The starting design was a 123-residue nanobody directed at the zebrafish E3 ubiquitin-protein ligase MYLIP-A. How it sat on that target was uncertain, because it could not be placed with confidence. Nothing here was measured in a lab: the structures and the outcomes were all computed predictions.

Target sequence: MLCHVTRPDAVVMEIEVDAKANGEDCLNKVCRKLGIIEVDYFGLQFSGSKGENLWLNLRNRISQQMDNLTPCRLRLRVKFFVEPHLILQEQTRHLFFMHVKEDLHRGHLRMCSEQAQELSALLAQAEFGDYNQNTAKYWYTELCGSEPNQTTINSIIAKHKALEGLSQASVEYQALQLVSSLEHYGVEWHWARDAEAQRLAIGVGPEGIAICRDDFSLVNRISYPIIQIATQSGKSVYLTVTKESSDSVVLLFKLISNRAASGLYRAITETHAFYRCDT

Starting nanobody: EVKLVESGGGLVQPGGSLRLSCAASGFTFSRRTMSWYRQTPGKQRDLVADIDSGGSTKYADSVKGRFTISRDNTKNTVYLQMNSLKPEDTAVYYCTTDYRIYTLEEGTETYYWGQGTQVTVSS

The predicted pose of the binder on its target:
Amino acid sequence: MLCHVTRPDAVVMEIEVDAKANGEDCLNKVCRKLGIIEVDYFGLQFSGSKGENLWLNLRNRISQQMDNLTPCRLRLRVKFFVEPHLILQEQTRHLFFMHVKEDLHRGHLRMCSEQAQELSALLAQAEFGDYNQNTAKYWYTELCGSEPNQTTINSIIAKHKALEGLSQASVEYQALQLVSSLEHYGVEWHWARDAEAQRLAIGVGPEGIAICRDDFSLVNRISYPIIQIATQSGKSVYLTVTKESSDSVVLLFKLISNRAASGLYRAITETHAFYRCDT
Amino acid sequence: EVKLVESGGGLVQPGGSLRLSCAASGFTFSRRTMSWYRQTPGKQRDLVADIDSGGSTKYADSVKGRFTISRDNTKNTVYLQMNSLKPEDTAVYYCTTDYRIYTLEEGTETYYWGQGTQVTVSS
């Protein structure tokens, strides 16, 4: 069985696995080719028929999860984010950096303009090297997606000059440190509706679950210790949570499909298990 | 309480037919994928067939064209029609579901299986 695995840098790897291979068999082969021993941070994603972004179940056969196997199209992504100082391998940090770089380009990272300018300078140093007056404007335009105003350019130049002589690995680490300080670092977002059909953004992170409105205003933050039980039924996910003034209450989240609901359920259970058991 | 109860197993000659049933309770049956697995002694359980909540089916290559999975949501029952049985089909057949409960305090996930029904194909 042939798998086309797209790396975070858009490079496609061809991975051949047994016809009965589990998801982990493919992930292990990808990581071996990349020289990654820290396999537990990563997963493989694919697209569902309704445009869902789904994690391949590593313990189950690939052929049972995919709609198309000729070839099987997968994306290597960081599944569990940790503080940058906990990452042992430079190659692992590089993959984290590439994932973050893609998320920035897609507008998935929230930061103030000062942080965005600092990150832009770090990205420029990592990709193009030391500040060069003759070419820097081209690079900043490419990184920002459009030509920045002169005040923004001047700020990035000052920050870029301060990085002179730093290696690609060093500035990638600094970029990860910056991104790891952001409020939603390591949070995986899922769209859902509550019992009254109001649209919610559900953020699954290392410490628990953020429940937000569709404008990202926070409705509630639920840490894992107050969640007793998680389960899925049809297009719905149910959480039994402990309240201060009562025994418990059941929260309902309805998603667009059974696969999306399974995706949220697995995000909650696997994230909880990872950060509970992984040091 | 989740319960899965298989029935319809037995002894049959090669080329014969059997129909397995699995009665389910304790969860919303119509919203779940139901599956049949089989196990021979000393081996792992192997998938035989799946049927999802929308009625889409999936079969192991070894049973395609011979076995048919179906469901009756009014009776909370999944069926496996087994035709053209071969000695290689001899196994304990188990019913299962993708319904699961995760208990965060314990960090454990509960999976549900029936007790199984024996199918023996011998001349």

Residues are numbered sequentially along each chain, without an antibody numbering scheme. Each trial altered the running best, initially the starting design, within its binding loops (CDR1, CDR2 and CDR3).

## Trial 1: R31E/K58M/I101H

The R31E/K58M/I101H variant was predicted to bind about as tightly as the running best. It did adopt a definite position, with E31 in CDR1 against target G234, M58 in CDR2 against target Q64, and H101 in CDR3 against target I229 and T231. These contacts brought no clear advantage, and the substitutions were not kept.

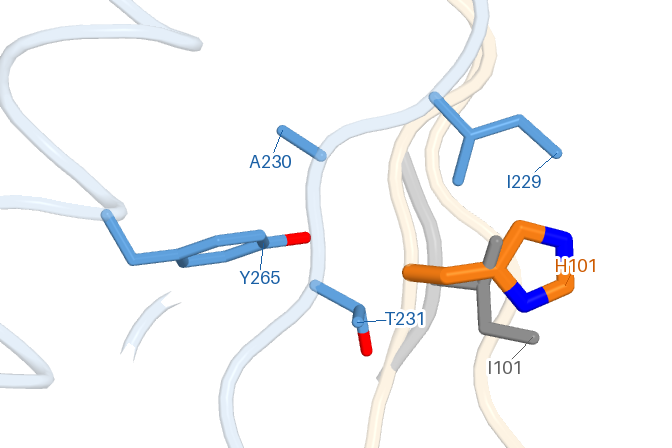
The I101H substitution near target I229, A230, T231 and Y265, with the old side chain gray, the new one orange and target residues blue. Only one of the repeated predictions is pictured each time, with dashes for its possible hydrogen bonds; some don't hold up in repeat predictions, and the text doesn't count them.

## Trial 2: Y99L/L104W/G107N

Adding Y99L/L104W/G107N to CDR3 was expected to weaken binding. Neither this variant nor its parent could be placed reliably, so contacts could not explain the loss, and no single substitution could be blamed. The starting design remained the running best.

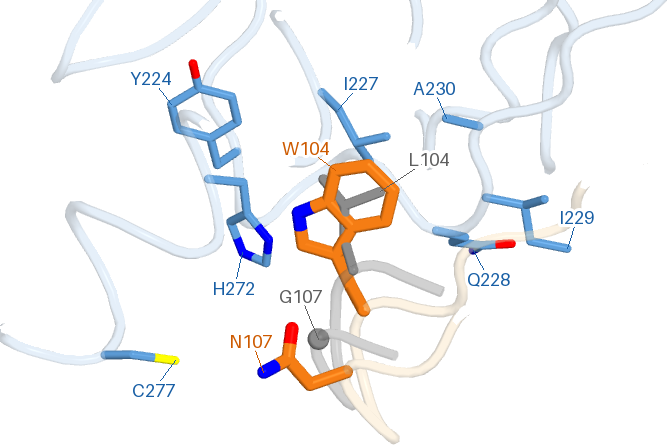
L104W and G107N, shown with target Y224, I227, Q228, I229, A230, H272 and C277.

## Trial 3: R31S/R32Q/E106D

R31S/R32Q/E106D produced far tighter predicted binding, and the variant became the running best. The nanobody now had a well-defined seat. In CDR1, Q32 hydrogen-bonded to target S233 and the backbone of G234, while S31 only grazed target S233, G234 and N258. In CDR3, D106 brushed target R276.

Long, positively charged arginines may have fitted poorly where the target's strand ran into a loop, a spot that smaller neutral side chains could approach. The three substitutions came together, however, so none could take the credit alone.

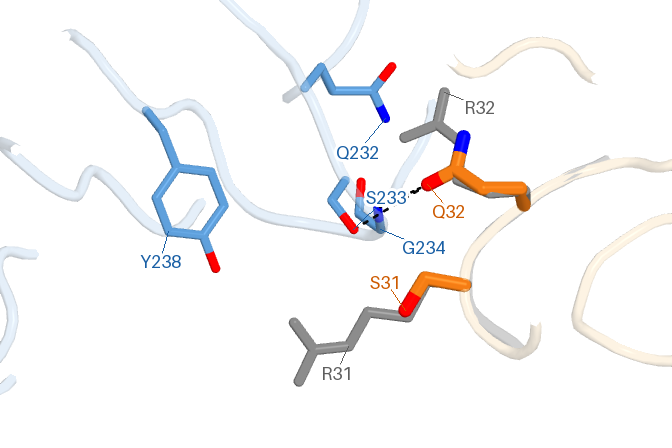
R32Q and R31S beside target Q232, S233, G234 and Y238.

## Trial 4: L104I

The computed outcome for L104I was a wash. In CDR3, L104 had rested against target Y224, I227, I229 and H272, a largely hydrophobic patch, while its backbone hydrogen-bonded to target H272 and the Q228 backbone. Isoleucine preserved those bonds but exchanged packing against I229 for Q228. A nonpolar side chain of equal size apparently served about as well, and leucine stayed.

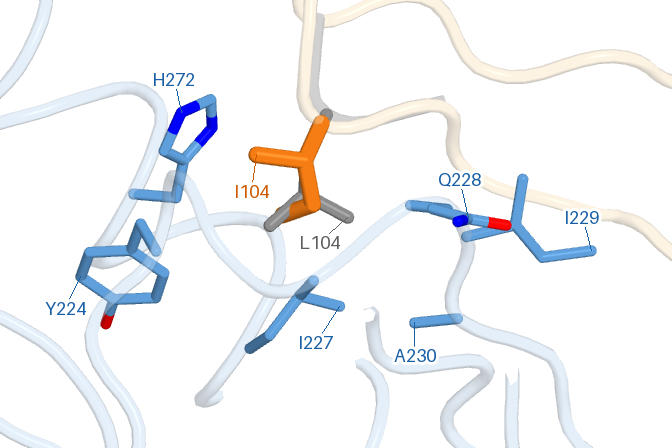
L104I among target Y224, I227, Q228, I229, A230 and H272.

## Trial 5: L104Y

With L104Y, the modelled grip on the target neither tightened nor loosened appreciably. Tyrosine retained leucine's packing partners and added target Q228 and A230. It also hydrogen-bonded to the backbone of target I268, but the backbone bond to target H272 disappeared, as did a bond from binder S53 to target N258. Gains and losses may have cancelled, and the substitution was set aside.

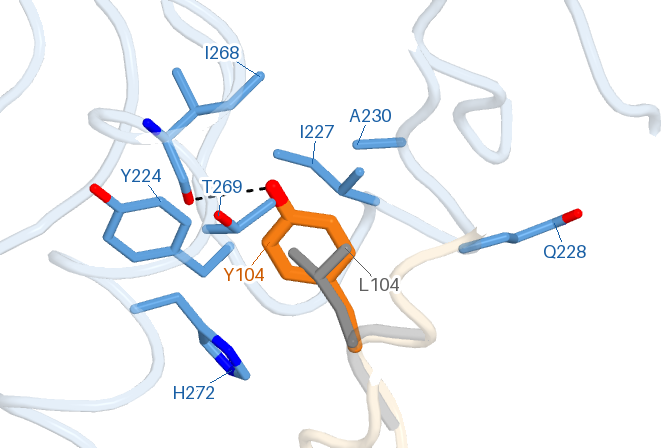
L104Y with target Y224, I227, Q228, A230, I268, T269 and H272.

## Trial 6: K58L

The prediction placed K58L about level with the running best. In CDR2, lysine's hydrogen bond to the backbone of target Q64 gave way to leucine packing against the same residue. Elsewhere, binder D106 gained a backbone hydrogen bond to target R276, and binder R100 lost its bond to target Q232. Lysine was retained, although its contact seemed dispensable.

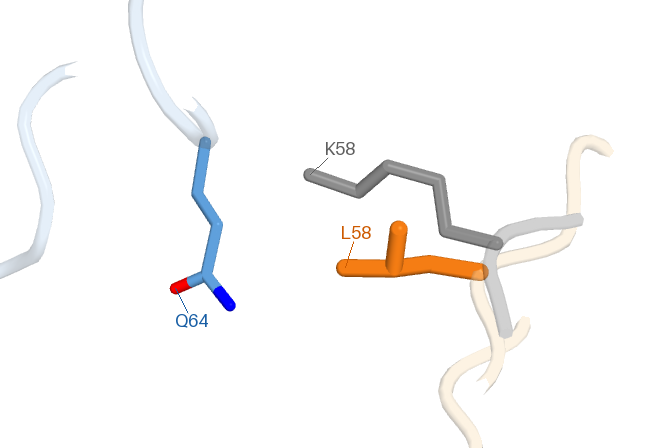
K58L next to target Q64.

## Trial 7: L104F

Taken alone, L104F was predicted to bind more tightly than the running best, and it was carried forward. Phenylalanine kept leucine's packing partners and its backbone pairing with target Q228, and extended the packing to target Q228, A230 and I268. The gain came despite losing the backbone bond to target H272 and a salt bridge between binder E109 and target R266.

The ring plausibly filled the space between the target's strand and helix better than leucine or isoleucine. Tyrosine had offered a similar ring without benefit, perhaps because its polar hydroxyl was costly to accommodate there.

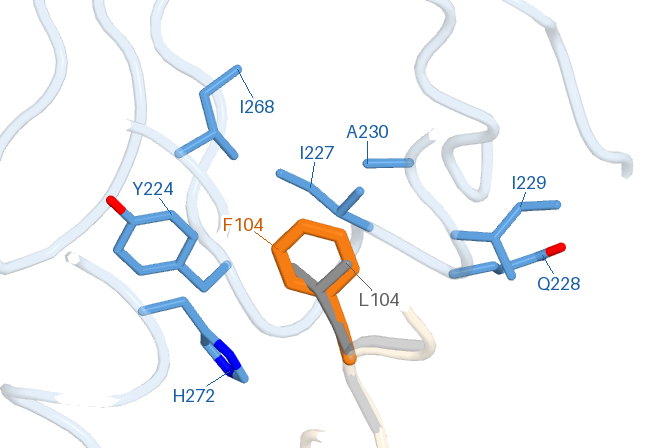
L104F among target Y224, I227, Q228, I229, A230, I268 and H272.

## Trial 8: Q32H/D106E

Adding Q32H/D106E was expected to leave binding much as it was. Like glutamine, H32 lay against target S233 and hydrogen-bonded to it. E106 bonded through its backbone to target R276, which D106 had scarcely reached. Binder T103 replaced I101 against target I229, and binder S31 lost its backbone bond to target G234. The changes looked like an even trade, and the pair was not kept.

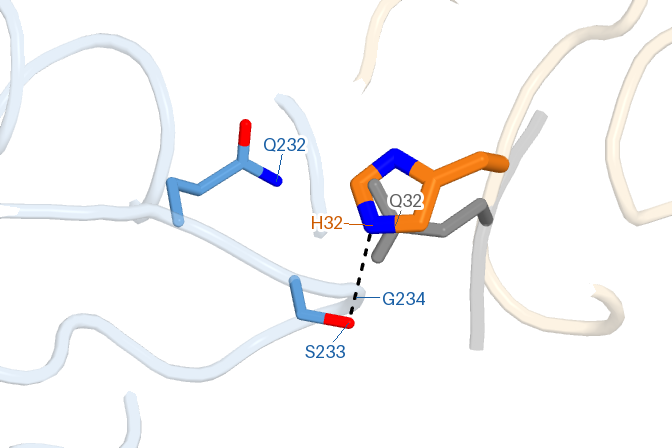
Q32H beside target Q232, S233 and G234.

## Trial 9: I101M

I101M produced weaker predicted binding. Methionine maintained this CDR3 position's contact with target I229 and added T231, and the salt bridge from binder E109 to target R266 returned. However, the neighboring binder residue R100 lost its hydrogen bonds to target T231 and Q232.

Isoleucine branches close to the backbone and favors an extended chain, so it may have held this stretch in line with the target's strand better than flexible methionine. I101 stayed.

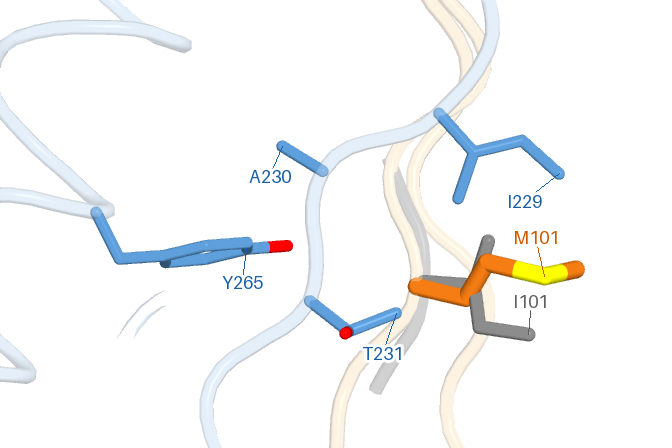
I101M near target I229, A230, T231 and Y265.

## Trial 10: Q32N/G54E

Against the running best, the computed outcome for Q32N/G54E was a loss. N32 reproduced glutamine's contacts with target S233. In CDR2, E54 formed a salt bridge with target K235, where glycine had made no lasting contact, and binder L47 came against target Q64.

These contacts did not explain the result. Shortening residue 32 or giving up glycine's backbone freedom might have introduced strain, but the two were not tested separately. Both substitutions were dropped.

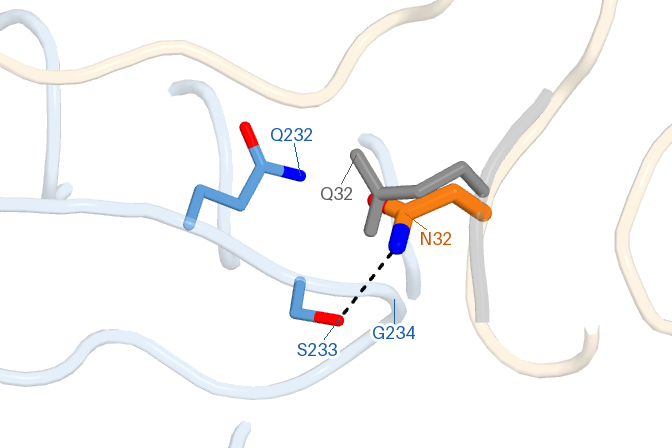
Q32N beside target Q232, S233 and G234.

## Trial 11: Q32H

With Q32H alone, the modelled grip tightened slightly, and this variant became the running best. Histidine touched and hydrogen-bonded to target S233 just as glutamine had, while binder S31 again lost its backbone bond to target G234, so the contacts offered no clear reason for the gain. Comparison with trial 8 suggested that D106E had offset a small benefit, though the margin was narrow.

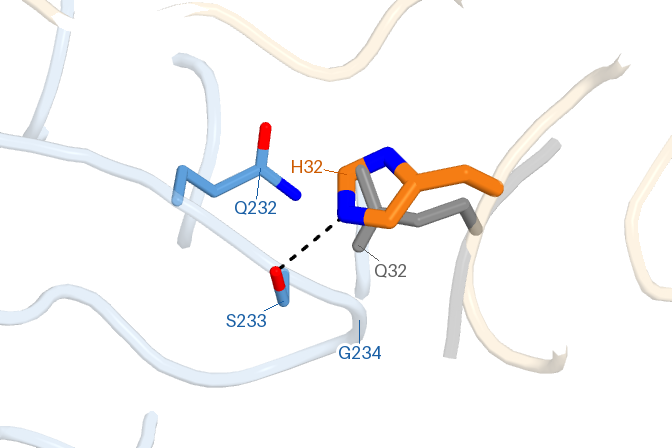
Q32H shown with target Q232, S233 and G234.

## Trial 12: E105Y

The prediction put E105Y roughly level with the running best. Both glutamate and tyrosine hydrogen-bonded to target R276 through the CDR3 backbone, which probably explained why such different side chains fared alike. Binder K58 gained a hydrogen bond to target Q64, while binder Y102 lost its bond to the backbone of target T269. E105 was retained.

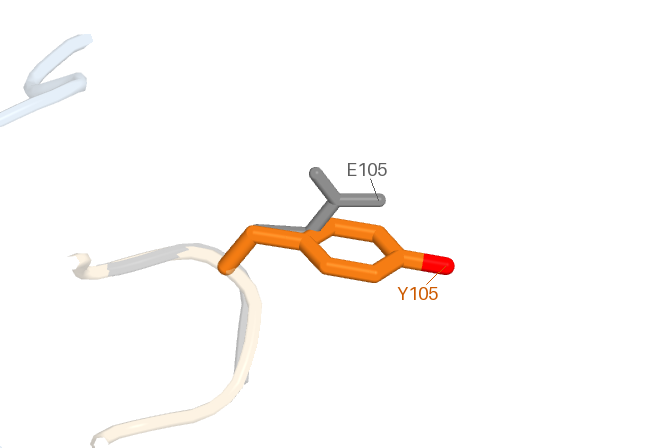
The E105Y substitution, with no target residue close enough to be drawn.

## Trial 13: H32K/F104V/E105G

The H32K/F104V/E105G variant was predicted to bind far less tightly than the running best, and it was discarded. Previously, H32 had engaged target S233, F104 the hydrophobic patch, and the E105 backbone target R276. Now the nanobody could no longer be positioned with confidence.

Lysine restored a long, positive side chain to CDR1, valine was much smaller than phenylalanine, and glycine could have loosened the loop. Any of these might have contributed, but their effects could not be separated.

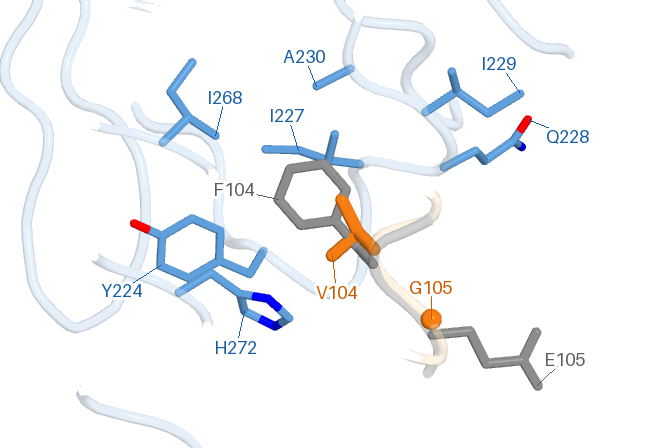
F104V and E105G with target Y224, I227, Q228, I229, A230, I268 and H272.

## Trial 14: Y102S

Adding Y102S was expected to make binding weaker. In CDR3, tyrosine had lain along the target's helix against Y265, T269 and H272, hydrogen-bonding to H272 and the T269 backbone. Serine kept the backbone pairing with target A230 and both touched and hydrogen-bonded to target Y265, but it no longer reached T269 or H272.

Binder F104 also lost target Y224 and I229 while gaining T269, which suggested that tyrosine had helped position it. New hydrogen bonds from binder S53 and R100 did not make up the difference, and Y102 stayed.

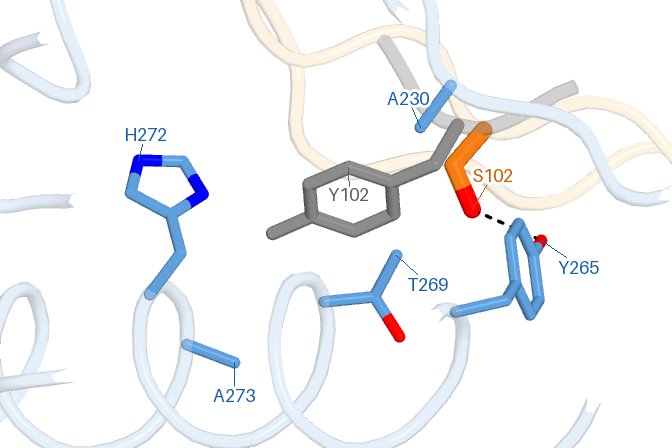
Y102S near target A230, Y265, T269, H272 and A273.

## The overall best design

The best design came from trial 11 and carried R31S/R32H/L104F/E106D relative to the start. It ranked far above the starting design, with a confidently predicted interface.

Final nanobody: EVKLVESGGGLVQPGGSLRLSCAASGFTFSSHTMSWYRQTPGKQRDLVADIDSGGSTKYADSVKGRFTISRDNTKNTVYLQMNSLKPEDTAVYYCTTDYRIYTFEDGTETYYWGQGTQVTVSS

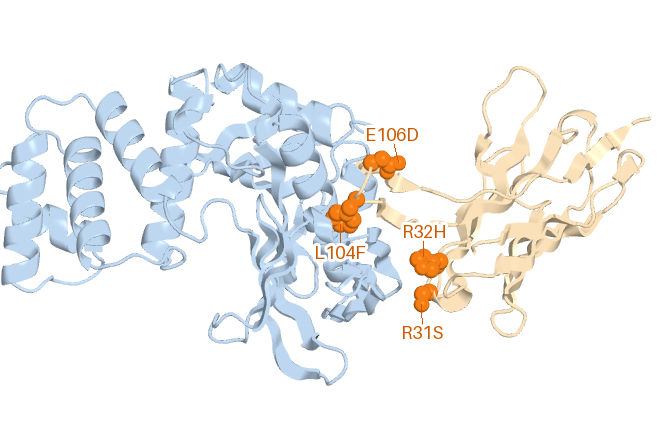
The whole final complex, with the target pale blue, the binder pale orange and the side chains that differ from the start as orange spheres.

## What this target wants

The predictions favored a CDR3 that paired its backbone with the target's Q228–S233 strand while laying aromatic side chains against the helix bearing Y265, I268, T269 and H272. Binder positions 102 and 104 did both jobs. Tyrosine was preferred to serine at 102, and phenylalanine to leucine, isoleucine or tyrosine at 104. Isoleucine outranked methionine at 101, possibly by supporting the hydrogen bonds of binder R100.

Near target S233, the favored CDR1 had a small serine at 31 and a mostly uncharged hydrogen-bonding residue at 32, with histidine slightly ahead of glutamine. Binder positions 58 and 105 tolerated the single substitutions tried.

The predictions argued against shrinking residue 102. Less certainly, because the evidence came from combined substitutions, they also disfavored a small residue at 104 and long, positive side chains at 31 and 32.